Student: What chemical problem does this site on holo-[acyl-carrier-protein] synthase from Clostridium acetobutylicum pose for a nanobody?

Tutor: It mixes exposed hydrophobic side chains with acidic and basic ones, so a binder must cover the oily surface without stranding charges. All structures and outcomes here are computed, and none has been checked by experiment.

Student: The target is: MIKGVGVDIIEINRVKNAIDRNYKFIEKLFSRREIAYIKAEKTKAQYIAGRFSAKEAVSKALGTGFRGFSFKNIEIHKDDLGKPIVVLNGGARAIAEGYGKYQVQLSISHDREKAIAYAVLEVF

The starting nanobody, numbered sequentially rather than by an antibody scheme, is: QVQLVESGGGSVQAGGSLRLSCAASGYTVIDYNNGWFRQAPGKEREGVAALSSPLLRTYYADSVKGRFTVSLDNAKNTVYLQMNSLKPEDTALYYCAATDSSVIGLLNPGNYDYWGQGTQVTVSA

The two are predicted to dock like this:
């Protein structure tokens, strides 16, 4: 069944401004593997905005409200076809496993100004 | 060595405004998540507003949306809470708080490592 849904939208310029201030902020928000993907990307601000909104959307789908866990606990990877996949660790995984067997579906889209992510938590 | 000192509290009539300041030392405000919390007598401490780092997104409790604004001045190393259209229900001891942790849920007081002493806000009918 669908246990939760989450959506998040972010202005790409927020990410551009954060990069301009101190690009190393990505080390606080992203895992080493995710940083490797970021470094390979041509349009870094757009990519980061999409992945950040994805983490927020997944958090909302988990139903965490005001509960806290690290942004690194929600990792966005790719499958062989380039489709984004969600890997939950730490506190985020504990919440999802508390519901039972689960799967998180994710879609990310953008235009020139904004990135949006949509997440669905399925529980079996 | 992190220190947070609130100021700007006081008494005001309903409908009035106050601006709280949180002077920070031992860290740079733009590099941390900064939050405002309040506690009324007999109630639990609750999140009011937060300003995330590094993306500078703002988060507000539903009860204060449209009336309160969180901001910072990095040159003064100070975080602000502008409180407009104040109601008697806003009466509480207000705290600022900070964390360098990259957490989701910035209105949860349990996610913050450093706290100020609080400043009293009293709103009369």
């Amino acid at each position: 069944m669908i246990k939760g849904v989450g959506v998040d939208i972010i202005e790409i310029n927020r990410v551009k401004n954060a990069i301009d201030r101190n690009y190393k902020f990505i080390e606080k928000l992203f895992s080493r593997r995710e940083i490797a993907y970021i470094k390979a990307e041509k349009t870094k601000a757009q990519y980061i905005a999409g992945r950040f909104s994805a983490k927020e959307a997944v958090s909302k789908a988990l139903g965490t409200g005001f509960r806290g866990f690290s942004f690194k606990n929600i990792e966005i990877h790719k499958d062989d076809l380039g489709k984004p996949i969600v890997v939950l660790n730490g506190g985020a995984r504990a919440i999802a496993e508390g519901y039972g067997k689960y799967q998180v579906q994710l879609s990310i889209s953008h235009d020139r100004e904004k990135a949006i992510a949509y997440a669905v938590l399925e529980v079996f | 060595q992190v220190q947070l000192v609130e100021s700007g509290g006081g008494s005001v009539q309903a409908g009035g405004s106050l601006r709280l300041s949180c002077a920070a030392s031992g860290y740079t405000v733009i590099d941390y998540n900064n939050g405002w919390f309040r506690q009324a007598p007999g109630k639990e401490r609750e999140g009011v507003a937060a300003l995330s780092s590094p993306l500078l997104r703002t988060y507000y409790a539903d009860s204060v949306k449209g009336r309160f604004t969180v901001s910072l001045d990095n040159a003064k190393n100070t975080v602000y809470l502008q409180m407009n259209s104040l109601k008697p229900e806003d009466t509480a001891l207000y705290y600022c708080a900070a964390t360098d942790s990259s957490v989701i849920g910035l209105l949860n007081p349990g996610n913050y490592d450093y706290w100020g002493q609080g400043t009293q806000v009293t709103v009369s009918a």

What happens with P to W at position 54 and N to M at 108?

Tutor: In CDR2, P54 rests on target A18, F25 and L29; in CDR3, N108 hydrogen-bonds to target F66's backbone. The predicted effect is strongly negative, with no reliable binding mode. Tryptophan may be too bulky, but either edit could be responsible.

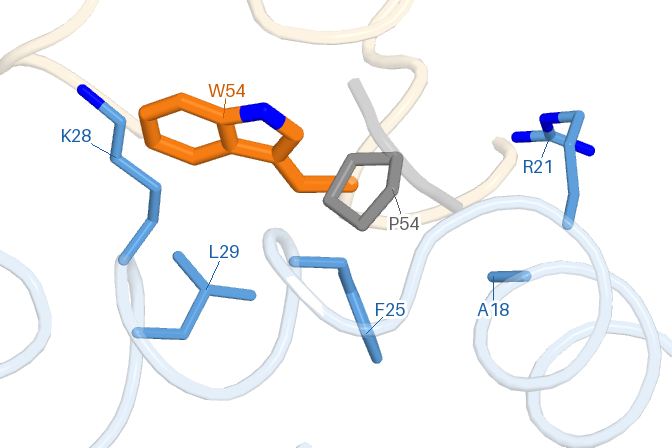
P to W at 54 near target A18, F25 and L29, with old side chains gray, new ones orange and target residues blue. Dashes in these pictures mark polar contacts in a single prediction; the text counts only contacts that most of the models share.

Student: And R to H at 57 with S to W at 102?

Tutor: Binder R57 forms salt bridges with target D8 and E56, while S102 contacts target K28 and F71. The predicted effect is very negative, leaving the placement uncertain. Histidine, shorter and mostly neutral, probably cannot maintain those bridges.

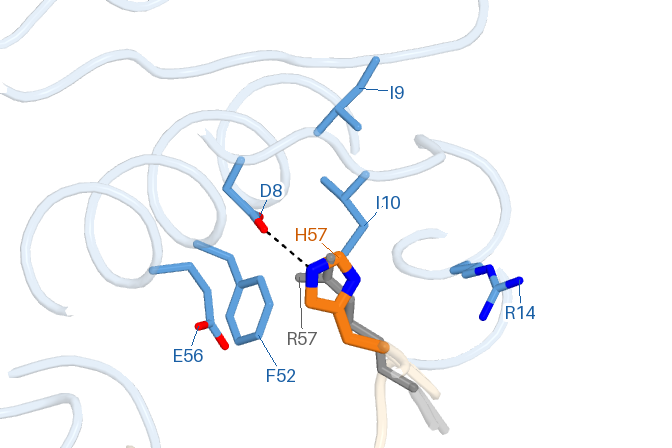
R to H at 57 near target D8, R14 and E56.

Student: What about I to L at 30, I to S at 104 and L to G at 107?

Tutor: I30 touches target R21, I104 touches S59, F69 and F71, and L107 touches F66. Here the predicted effect is negative. L30 keeps its contact and S104 hydrogen-bonds to target F69, but G107 loses F66, and R57's bridge to target E56 disappears. Reduced hydrophobic coverage is a plausible cause.

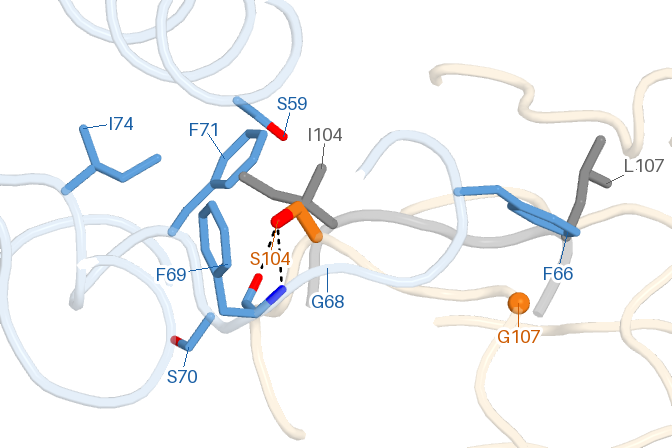
I to S at 104 and L to G at 107 near target F66, F69 and F71.

Student: Suppose we take P to L at 54, L to I at 55 and N to H at 111?

Tutor: P54 lies against the target's helices, L55 meets its V15 and F52, and N111 grazes its F66 to G68 loop. The predicted effect is sharply negative, and no convincing complex emerges. CDR2's fit may depend on shape as well as hydrophobicity.

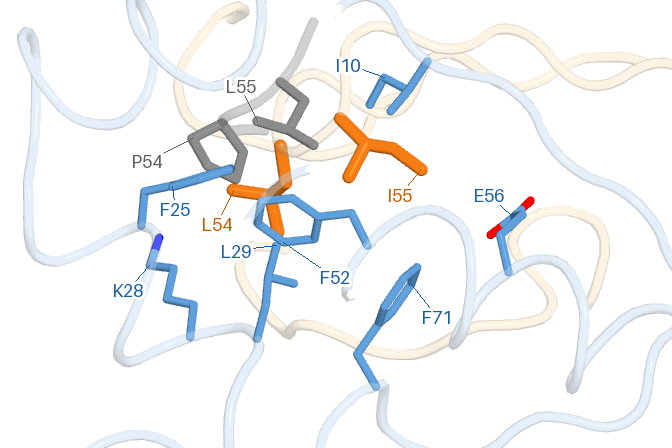
L to I at 55 and P to L at 54 near target F25, L29 and F52.

Student: How about R to K at 57 with I to M at 104?

Tutor: R57 bridges the target's two acids but sits near its like-charged R14; I104 covers target S59, F69 and F71. The predicted effect is positive, and this variant becomes the parent sequence. K57 keeps the D8 bridge, loses the one to E56, and no longer crowds R14. M104 reaches target K55, E56, S70 and I74, and binder D100 now pairs with target K28. Less repulsion and methionine's flexible reach may both contribute.

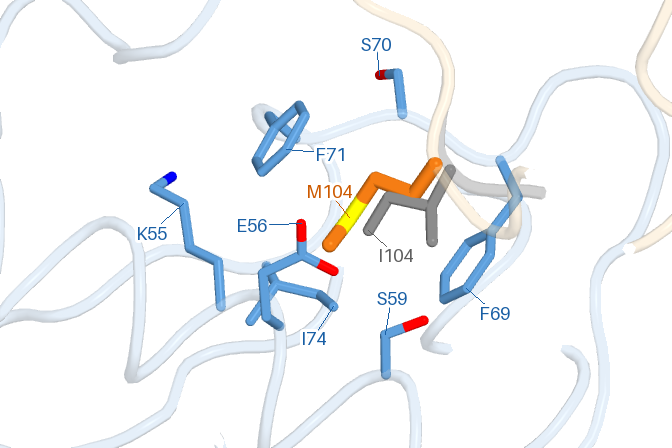
I to M at 104 near target K55, E56, F71 and I74.

Student: From there, K to D at 57 and Y to H at 59?

Tutor: K57 pairs with target D8, and Y59 hydrogen-bonds to target E56. A strongly negative effect is predicted, without a dependable pose. Aspartate would face two acids, which likely repel it.

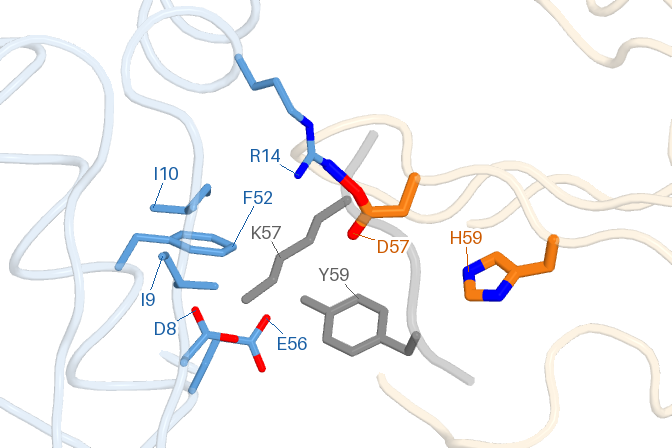
K to D at 57 and Y to H at 59 near target D8 and E56.

Student: What of P to S at 54, G to N at 110 and N to S at 111?

Tutor: P54 contacts target A18 and F25, while G110 and N111 only brush target R67 and its surroundings. The predicted effect is heavily negative, with the docking unresolved. Losing proline's rigid ring could matter, though it is not isolated here.

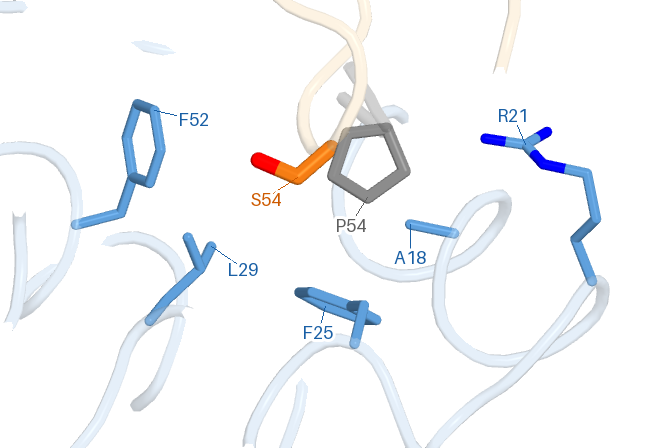
P to S at 54, overlaid on the parent's pose, near target A18 and F25.

Student: Now L to E at 55, M to Q at 104 and D to Q at 113?

Tutor: L55 nestles among target I10, V15, F25 and F52, M104 lies by F71 and I74, and D113 has no lasting contact. The predicted effect is strongly negative; no pose is trustworthy. Burying polar groups in both hydrophobic patches is probably costly.

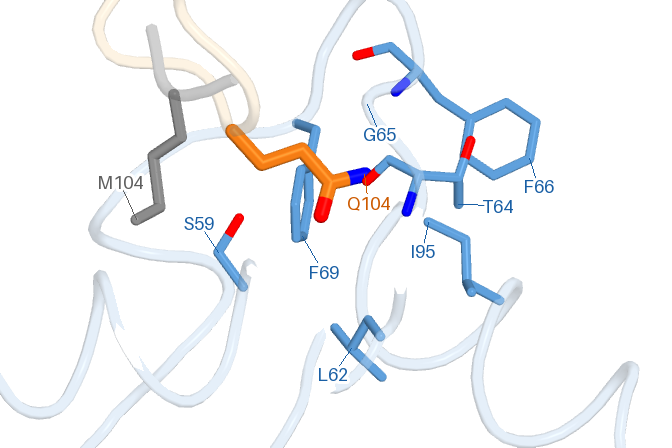
M to Q at 104, overlaid on the parent's pose, near target S59, F66 and F69.

Student: And I to L at 30, P to E at 54 and L to S at 56?

Tutor: I30 touches target R21, P54 touches F25, and L56's backbone bonds to target R14. This variant's predicted effect is very negative, with no settled arrangement. L30 appeared earlier in an intact complex, so suspicion falls more on the CDR2 edits.

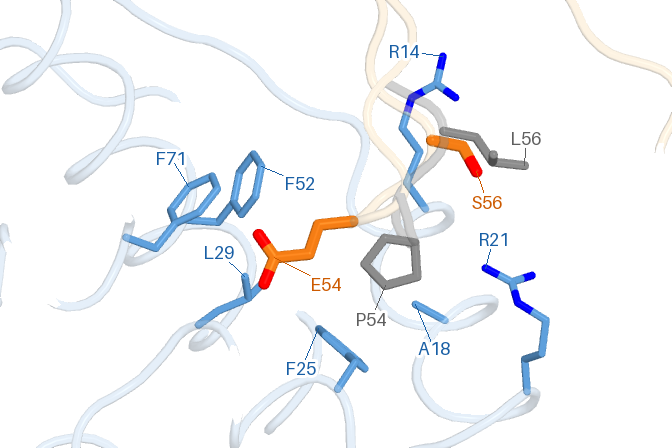
P to E at 54 and L to S at 56, overlaid on the parent's pose, near target R14, R21 and F25.

Student: What does D to E at 100 with M to D at 104 do?

Tutor: D100 pairs with target K28, and M104 spans target K55, E56, F71 and I74. The predicted effect is severely negative, yielding no credible complex. Aspartate at 104 would probably bury a charge near target E56.

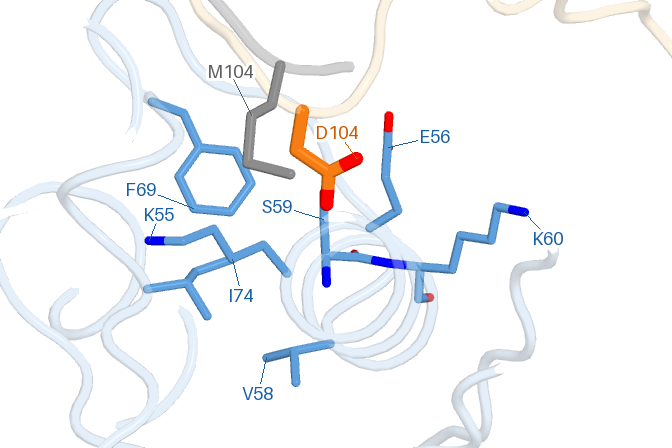
M to D at 104, overlaid on the parent's pose, near target K55, E56 and I74.

Student: How about S to L at 52, S to P at 101 and D to A at 113?

Tutor: Binder S52 and D113 make no stable target contact, and S101 hydrogen-bonds to target K28. Together they have a positive predicted effect, so all three enter the parent sequence. L52 now meets target F52 and F71, P101 leans on K28, and A113 stays clear of the target. Added hydrophobic packing may outweigh the loss of D100's salt bridge, though no single edit can take the credit.

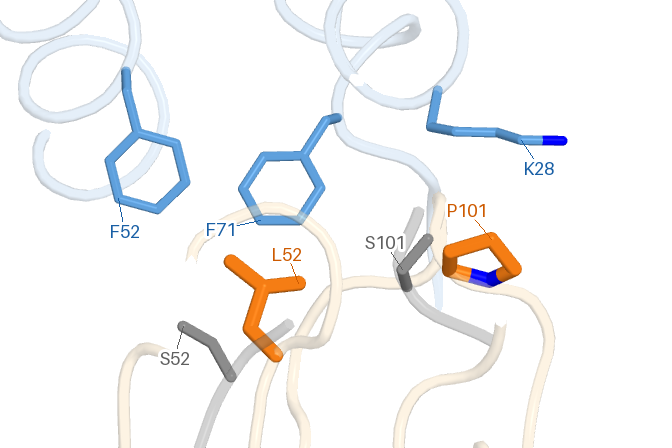
S to P at 101 and S to L at 52 near target K28, F52 and F71.

Student: Next, L to I at 55, L to P at 56 and K to T at 57?

Tutor: L55 contacts target V15, F25 and F52, L56 contacts R14 and R21, and K57 now bridges both D8 and E56. The predicted effect is strongly negative, with placement in doubt. Threonine lacks the charge, and proline may distort the loop.

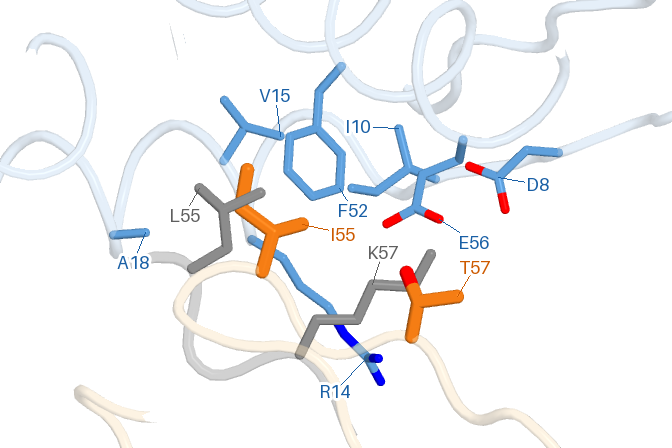
L to I at 55 and K to T at 57 near target D8, F52 and E56.

Student: And L to S at 55 with S to E at 102?

Tutor: L55 occupies that same hydrophobic patch, and S102 bonds backbone to backbone with target F71. Again the predicted effect is very negative, and no firm pose appears. Serine would likely leave the patch underfilled.

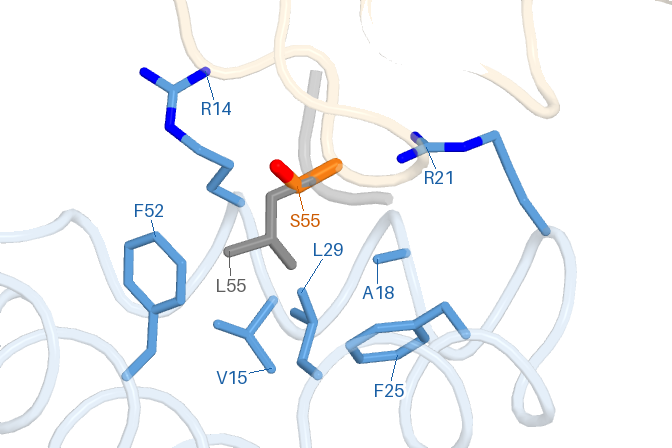
L to S at 55, overlaid on the parent's pose, near target V15, F25 and F52.

Student: What about S to R at 53 and P to Q at 54?

Tutor: S53 skims target R21; P54 bonds to R21 through its backbone and rests on F25 and L29. The effect is predicted to be negative. R53 finds no steady partner, Q54 keeps proline's contacts and adds target K28, and M104 loses its backbone bond to target F69. The local contacts do not readily explain the decline.

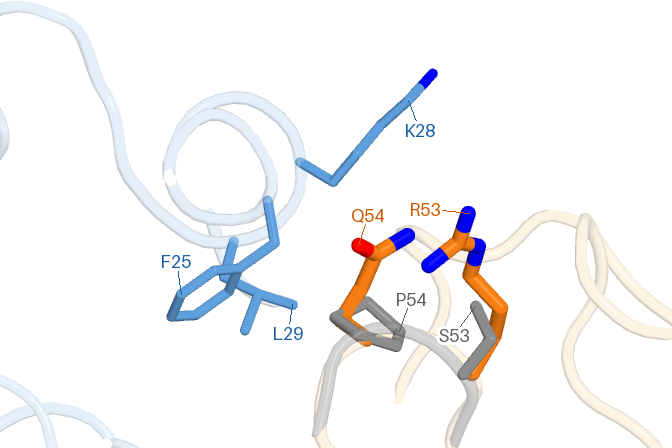
P to Q at 54 and S to R at 53 near target F25, K28 and L29.

Student: Then L to Y at 55 with S to Q at 102?

Tutor: L55 sits against target R14, V15, F25 and F52, and S102 pairs with F71's backbone. The predicted effect is strongly negative. Y55 adds contacts with target I10 and E11, but the nanobody shifts and Q102 loses the F71 bond. The larger side chains may push both loops out of register.

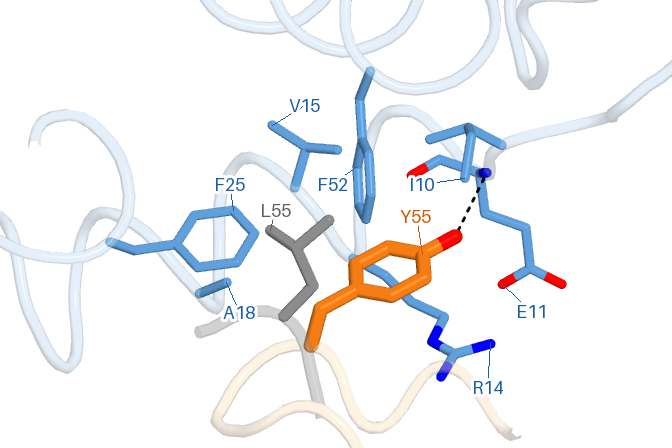
L to Y at 55 near target I10, E11 and F52.

Student: And Y to N at 59 with N to D at 108?

Tutor: Y59 hydrogen-bonds to target E56, and N108 to target F66's backbone. The predicted effect is negative. D108 gains a salt bridge to target R67 but gives up F66, N59 loses touch with the target, and P54 slips off F25 and L29. The new charge pairing apparently cannot compensate.

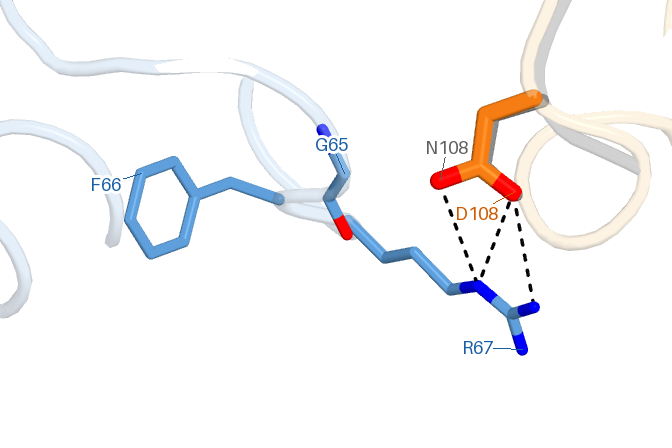
N to D at 108 near target G65, F66 and R67.

Student: Which design comes out best, and what does this target want?

Tutor: The parent sequence with L52, K57, P101, M104 and A113, whose predicted interface is confident and far better than the start: QVQLVESGGGSVQAGGSLRLSCAASGYTVIDYNNGWFRQAPGKEREGVAALLSPLLKTYYADSVKGRFTVSLDNAKNTVYLQMNSLKPEDTALYYCAATDPSVMGLLNPGNYAYWGQGTQVTVSA

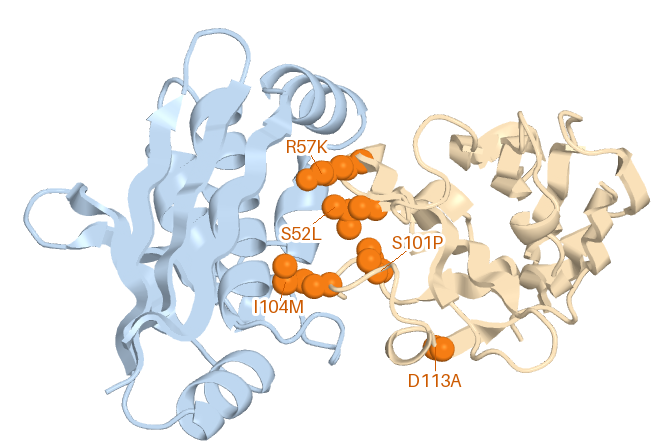
The final complex, with the target pale blue, the binder pale orange and side chains that differ from the start as orange spheres.

Tutor: Since edits came in groups, individual preferences remain inferences. In CDR2, the predictions favor leucines at 52 and 55 and proline at 54, covering target V15, F25, L29, F52 and F71. They favor lysine at 57 facing target D8 and E56, with tyrosine at 59 also bonding to E56.

In CDR3, they favor proline at 101 against target K28, a small serine at 102 beside F71, a long hydrophobic methionine at 104 reaching I74, and asparagine at 108 for F66's backbone. They disfavor replacing P54, polar or reshaped side chains at 55, polar ones at 104, loss of positive charge at 57, and bulk at 102.